The target is an alkylhydroperoxidase family enzyme with a CxxC motif, from Selenomonadaceae.

Target sequence: MFDQNLKTKFYINHVEREDATGELKELYSHFPAEVMLPGMILIKSAVPELVRLNAEELAYFTKLPTISGKLITAIRYILAVRVHSAHCTNVNGGLLITMGMTEDMIAALLENEACDCFTDKENALIPFAVKATLSPDSVNREDMDKVRAVGWTDEELLQIVVAAINSLAGVNVFKVFQVKEK

Starting minibinder: MSIKERLVQALKEILKKQGADDETIEKVDELAEEVDGDVIELLKKVVKENEDNEYDLAFYGYFIIKEEEQ

Predicted structure:
């Protein structure tokens, strides 16, 4: 869901599901027939290879063995709020509700970068991922020591940092091409 | 087709594509009978029962529900 006034208008051409042919039609078939295609997918549709790469990345991060979809979504929600993406704030907030968080829990998550619904280990990861994404030059040994002390491995830290930073890249692509005129 | 029926069909399609067995897919129908038209509650129940697929189920189910609200 986007801002209702301009949610589907982009400065560049895109291909609606009903107009898709060839590779793009096959890529769109991975989304259930009844689902409106996300704006982030539609915006990449002028270059079907970018849709494919996005789908492969999404598939990878939704199946991580030790970092849950709820945890990733919580981090993406905080980031979306901090970078003023109404689209991504609404999407990730709705996902958190669907995954069982209440509105009060989501408000607490935003305020504290932590939530009682997560373990101590998970709650240590949230502020690390937010800081790493918004202030990468500020990440220091103390930051690394804190997350390692609760058991996060280098591989897991790399996974969450890449997932978090890539979500902002998507936000920025959306902001570049979303029509801003009244 | 009602929003509940659309949601059930999409969730079963997602589970099928991810290799879920017939018992898991049929559970969606059972959960749908447990709710009285509250599609958010249905979606939450299906997500809770299928944590291995929670992101895809939550993501696509949420978009179906939000499309109806638009």
């Amino acid at each position: 869901m986007f801002d209702q006034n301009l949610k589907t208008k982009f400065y560049i051409n895109h291909v609606e599901r009903e107009d898709a042919t060839g590779e793009l039609k096959e890529l769109y078939s991975h989304f259930p027939a009844e689902v409106m295609l996300p704006g982030m997918i539609l915006i990449k549709s002028a270059v079907p290879e970018l849709v494919r790469l996005n789908a492969e990345e999404l598939a990878y991060f939704t199946k991580l063995p030790t970092i849950s979809g709820k945890l990733i979504t919580a981090i993406r929600y905080i980031l979306a709020v901090r970078v003023h993406s109404a689209h991504c704030t609404n999407v990730n907030g709705g996902l958190l509700i669907t995954m069982g968080m209440t509105e009060d829990m989501i408000a607490a998550l935003l305020e504290n970068e932590a939530c009682d619904c997560f373990t101590d280990k998970e709650n240590a990861l949230i502020p690390f991922a937010v800081k790493a994404t918004l202030s990468p030059d500020s990440v220091n040994r103390e930051d690394m020591d804190k997350v390692r002390a609760v058991g996060w491995t280098d591989e897991e830290l790399l996974q969450i940092v890449v997932a978090a930073i890539n979500s902002l890249a998507g936000v920025n692509v959306f902001k570049v091409f979303q029509v801003k005129e009244k | 087709m009602s929003i509940k029926e659309r949601l059930v069909q999409a969730l079963k399609e997602i589970l099928k594509k991810q290799g879920a067995d017939d018992e898991t897919i049929e559970k969606v129908d059972e959960l749908a009978e447990e709710v009285d038209g509250d599609v958010i509650e249905l979606l939450k129940k299906v997500v809770k029962e299928n944590e291995d697929n929670e992101y895809d189920l939550a993501f696509y189910g949420y978009f179906i529900i939000k499309e109806e609200e638009q």

All structures and effects described here are computed predictions, and real binding may differ.

The first candidate, V47N/Y55N, alters binder Val47, which grazes target Thr98, and Tyr55, which rests against target Leu58, Thr62 and Leu95. Predicted affinity is lower, and the starting design remains the baseline. The variant cannot be placed reliably on the target. Losing the aromatic ring is a plausible cause, though the two substitutions are not separated.

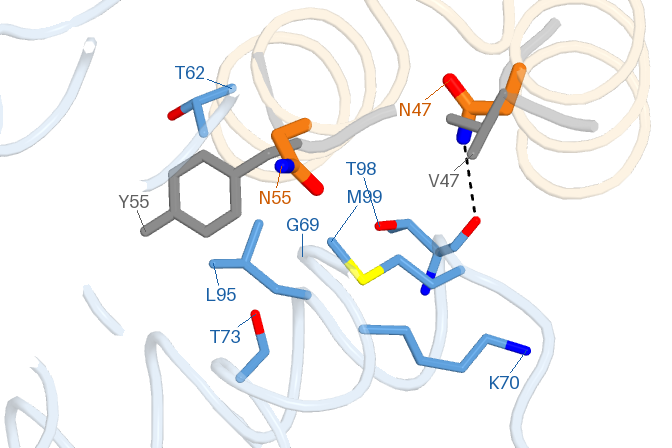
V47N/Y55N near target Thr62, Leu95 and Thr98, with old side chains gray, new ones orange and target residues blue. Each close-up shows one of several predicted models, with close polar atoms joined by dashes; the description keeps to bonds found in a majority of the models.

F63M replaces a phenylalanine in the binder's fourth helix that contacts target Pro38 and Val91. It is expected to help and becomes the baseline. Methionine only brushes target Val35; elsewhere, binder Glu13 gains a hydrogen bond to the target's Ala33 backbone and binder Glu54 loses one to Gly69. A flexible chain may let the helix settle better than a rigid ring does.

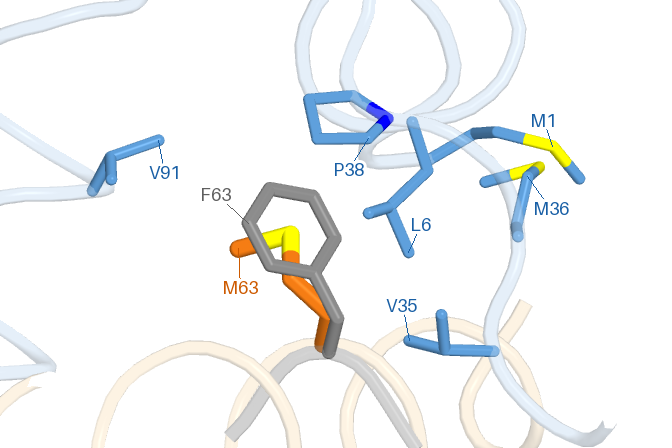
F63M with target Val35, Met36, Pro38 and Val91.

Farther along that helix, E67Q removes the charge from a residue lying against target Met36. Computed binding is about the same, so the baseline stands. Glutamine hydrogen bonds to the target backbone at Glu34 and Met36, but binder Arg6 loses its bonds to Glu34, and Glu13 its bond to Ala33. Gains and losses may cancel.

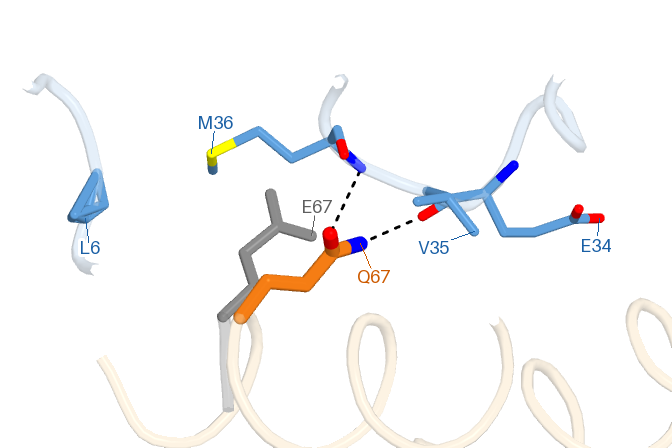
E67Q with target Glu34, Val35 and Met36.

Q9R/A10L/I14F/A58V enlarges three first-helix residues that meet target Pro32 or Glu34, along with binder Ala58, which sits against target Thr98 and Met99. This is a far poorer predicted binder and is discarded. No dependable binding position emerges. Crowding is possible, but no single substitution can be blamed.

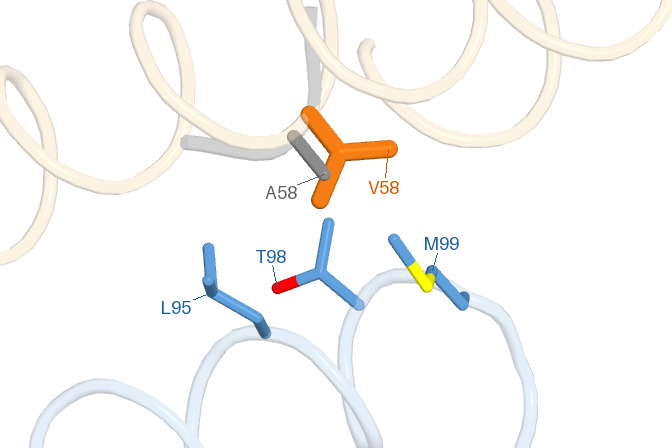
A58V with target Leu95, Thr98 and Met99.

In the third helix, L43T/K44Q changes two residues that touch target Thr98, with the lysine also reaching Ile97. The pair is expected to enhance affinity and joins the baseline. Both still contact Thr98, while Gln44 meets target Gly100 and hydrogen bonds to the Ile97 backbone. Binder Ala58 and Tyr62 gain hydrogen bonds to target Thr98 and Asn90, respectively, suggesting closer seating along this target helix.

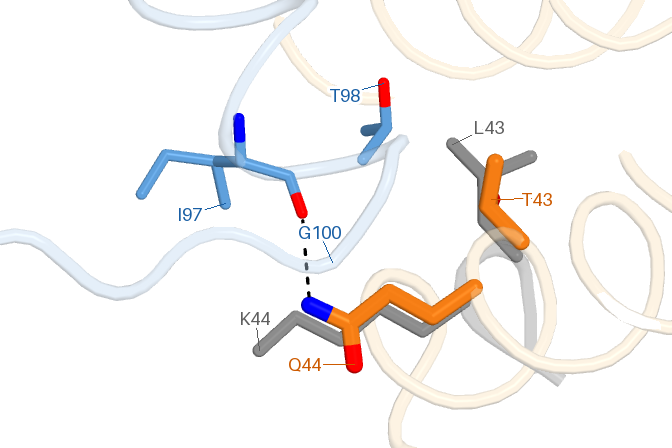
L43T/K44Q with target Ile97, Thr98 and Gly100.

I65L shifts the branch point of a side chain that only skims target Thr98. Computed binding goes down, and isoleucine stays. Leucine makes the same faint contact, so the interface offers no explanation.

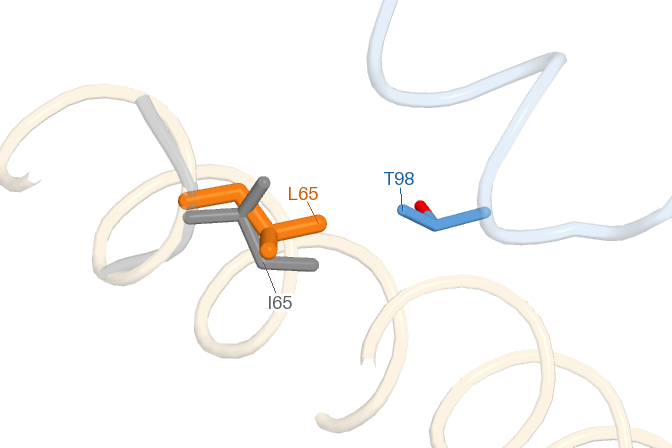
I65L with target Thr98.

E13K reverses the charge of a binder residue that touches target Pro32 and lies near the negative Glu34. Predicted affinity is essentially unchanged, and the baseline keeps glutamate. Lysine forms a salt bridge with Glu34, but binder Lys17 loses its hydrogen bond to the target's Ser29 backbone, perhaps offsetting the gain.

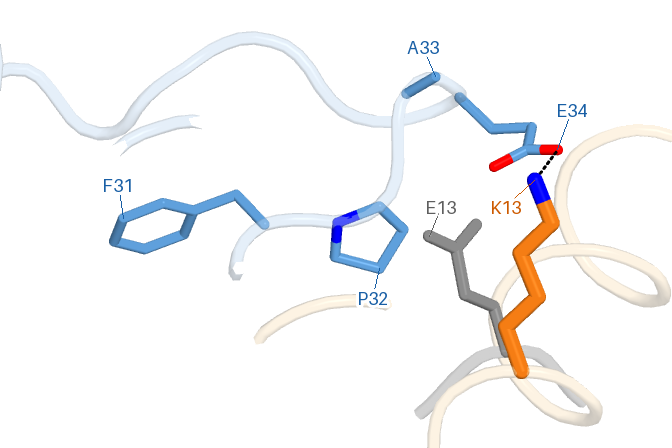
E13K with target Pro32, Ala33 and Glu34.

K17R exchanges the lysine bonded to that Ser29 backbone for another positive residue. It is expected to make little difference and is not adopted. Arginine bonds to the backbone of both target Ser29 and His30, but an extra bond may be worth little where water can supply the same interaction.

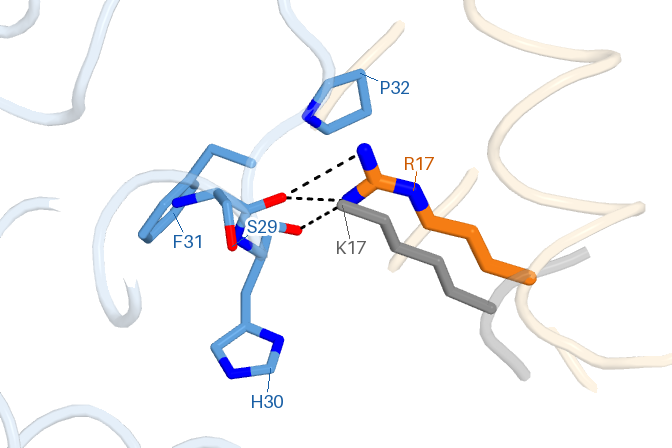
K17R with target Ser29 and His30.

Q44K restores lysine in place of the glutamine that bonds to target Ile97 and touches Thr98 and Gly100. Predicted affinity is much lower, so Gln44 stays. Lysine contacts all three residues but lacks the backbone hydrogen bond. With binder Thr43 held constant, this comparison suggests that the bond matters more than contact alone.

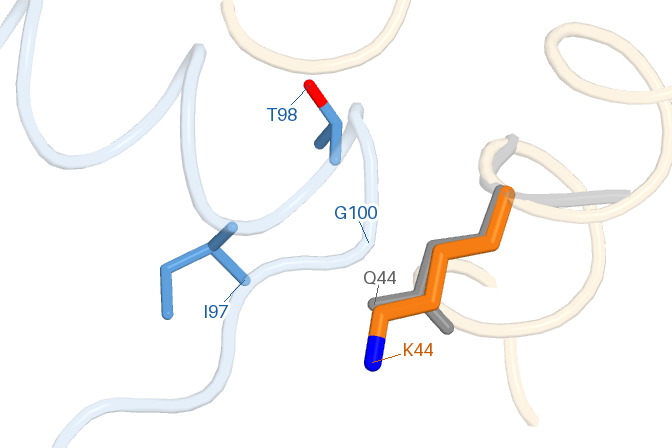
Q44K with target Ile97, Thr98 and Gly100.

A58S/Y60F adds a hydroxyl to binder Ala58, beside target Thr98 and Met99, and removes one from Tyr60, which lies against target Phe31, Pro32 and Val35. The pair is expected to hurt greatly and is dropped. The complex becomes too uncertain to read. Serine may suit its close quarters poorly, or the tyrosine hydroxyl may be needed.

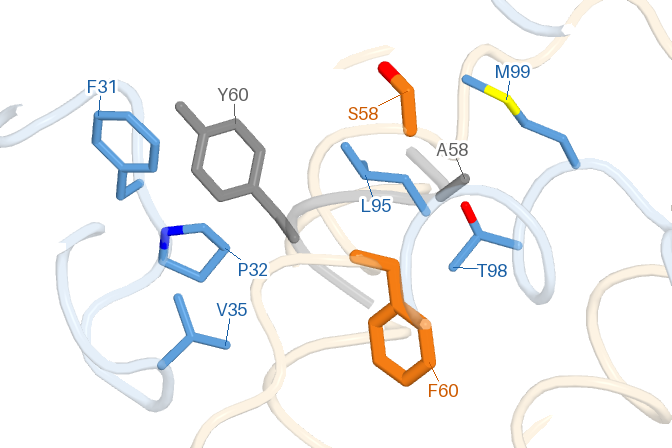
A58S/Y60F with target Phe31, Pro32, Val35, Thr98 and Met99.

A10V/K27R/A58V/Y60F varies the same two positions, plus binder Ala10, which touches target Pro32, and Lys27, which has no lasting target contact. Computed binding falls sharply, leaving the baseline in place. Again the arrangement is unresolved. Both A58V and Y60F have appeared in other unfavorable combinations, which casts suspicion on them without isolating either.

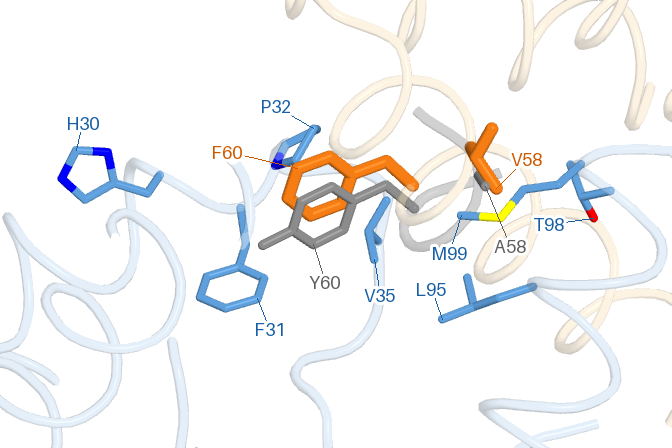
A58V and Y60F with target Phe31, Pro32, Val35, Thr98 and Met99.

E13L/Q44D puts a hydrophobic residue at the binder position next to target Pro32 and an acid at the one bonded to target Ile97. The result is a much poorer predicted binder with no reliable placement, and it is set aside. Aspartate is shorter than glutamine and cannot donate a hydrogen bond to a backbone carbonyl, though Leu13 could also contribute.

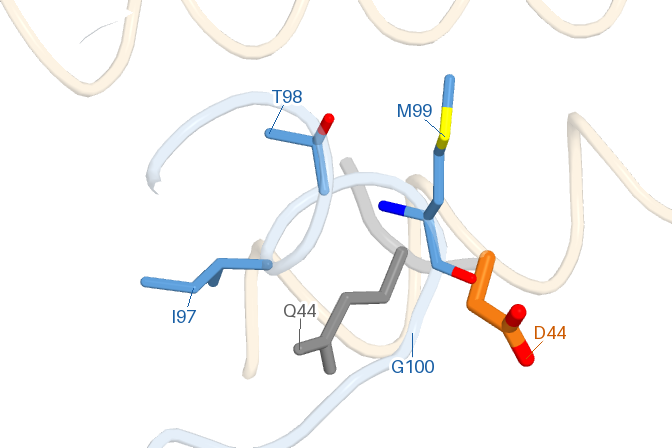
Q44D with target Ile97, Thr98, Met99 and Gly100.

Q9M/A10K/A58G/Y60A replaces binder Gln9, which hydrogen bonds to target Glu34, and Ala10, beside target Pro32, while trimming Ala58 and Tyr60 at their Thr98 and Phe31 contacts on the target. These substitutions are expected to reduce affinity severely, and none is kept. Contacts cannot be assigned with confidence. Removing the ring sacrifices nonpolar surface, and glycine tends to loosen helices, so several causes are plausible.

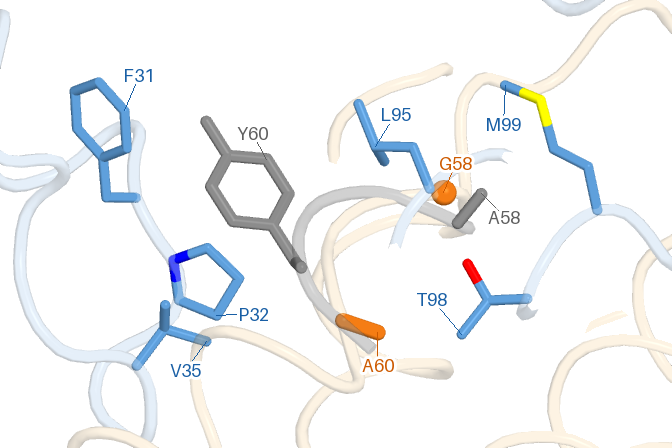
A58G and Y60A, laid onto the earlier design's pose, with target Phe31, Pro32, Val35, Thr98 and Met99.

Q44R places a long, positive side chain where glutamine bonds to target Ile97. Computed binding holds roughly level, and Gln44 is retained. Arginine preserves that backbone bond and adds another to target Met101. Since lysine carries the same charge yet fares badly in this background, hydrogen bond geometry probably counts for more than charge.

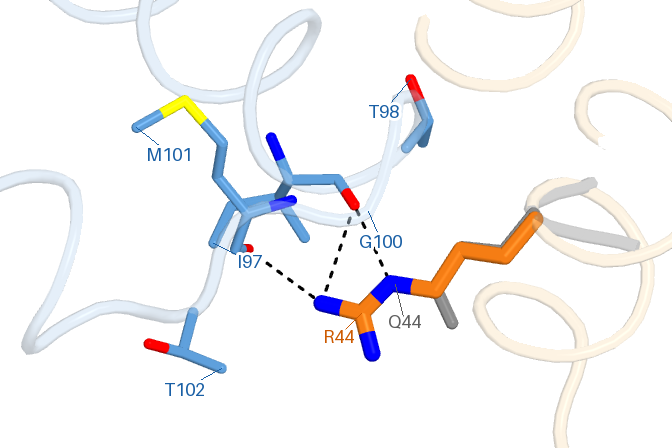
Q44R with target Ile97, Thr98, Gly100 and Met101.

Q9Y/A10I/I14S/T43L changes binder Gln9, at target Glu34, Ala10 and Ile14, both at target Pro32, and Thr43, at target Thr98. Predicted affinity is far lower, and the baseline is unaltered. Ile10 touches more of the target loop, but Tyr9 lacks the Glu34 hydrogen bond and Ser14 loses steady contact. Binder Glu54 and Ala58 also lose hydrogen bonds to target Lys70 and Thr98, suggesting that the whole binder shifts.

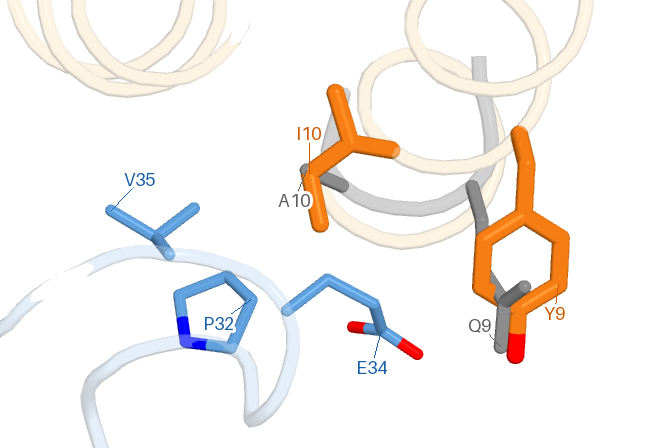
Q9Y and A10I with target Pro32, Glu34 and Val35.

F59I shortens a fourth-helix residue that spans target Pro38 and Leu95. This single substitution is expected to hurt badly, so phenylalanine stays. Isoleucine reaches only Leu95, and binder Asp52 and Asn53 lose their hydrogen bonds to target Lys63. The ring probably acts as an anchor that positions the neighboring binder loop.

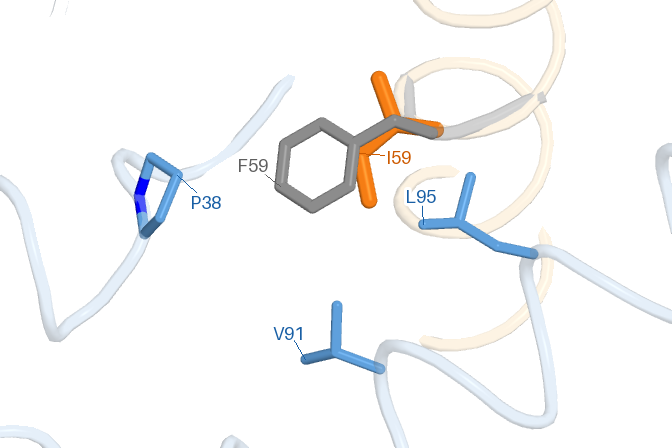
F59I with target Pro38, Val91 and Leu95.

R6L/Q9K/D29E/E67Q alters binder Arg6 and Gln9, both hydrogen bonded to target Glu34, Asp29, which lacks steady target contact, and Glu67, beside target Met36. Computed binding goes up, and all four are carried forward. Leu6 rests against Glu34, Lys9 forms a salt bridge with it, and Gln67 bonds to the Glu34 and Met36 backbone; binder Glu29 stays clear of the target. E67Q alone was neutral in an earlier baseline, so it may work better with these neighbors, but credit belongs to the set.

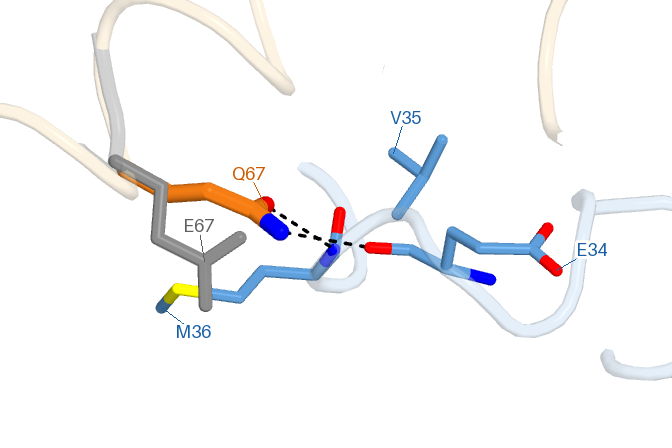
E67Q with target Glu34, Val35 and Met36.

This candidate is the best overall, combining R6L/Q9K/D29E/L43T/K44Q/F63M/E67Q. It has a confidently modelled interface and is a far better predicted binder than the starting design.

Final sequence: MSIKELLVKALKEILKKQGADDETIEKVEELAEEVDGDVIELTQKVVKENEDNEYDLAFYGYMIIKQEEQ

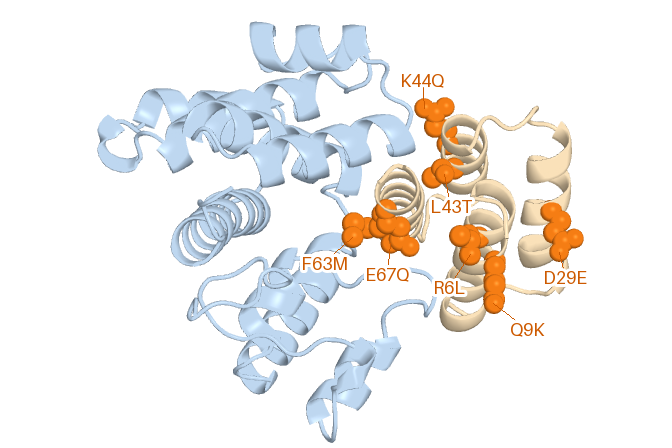
The final complex, with the target pale blue, the binder pale orange and side chains that differ from the start as orange spheres.

For this target, the predictions favor a binder helix that lays nonpolar side chains between the Phe31 to Pro38 loop and the Asn90 to Met99 helix. Binder Phe59 has the clearest support as an aromatic anchor, whereas position 63 does better with flexible methionine than with phenylalanine. Tyr55, Ala58 and Tyr60 are best preserved, although the evidence for them comes only from combined substitutions.

Around that center, the predictions favor a residue at binder position 44 that can hydrogen bond to the target's Ile97 backbone, either glutamine or arginine, with Thr43 alongside. At target Glu34 and Met36, they favor binder Leu6, Lys9 and Gln67 as a group. They argue against lysine at position 44 beside Thr43, isoleucine at 59 and leucine at 65, and give no support to combinations that enlarge Ala10. An extra salt bridge or hydrogen bond from binder position 13 or 17 brings no predicted gain by itself.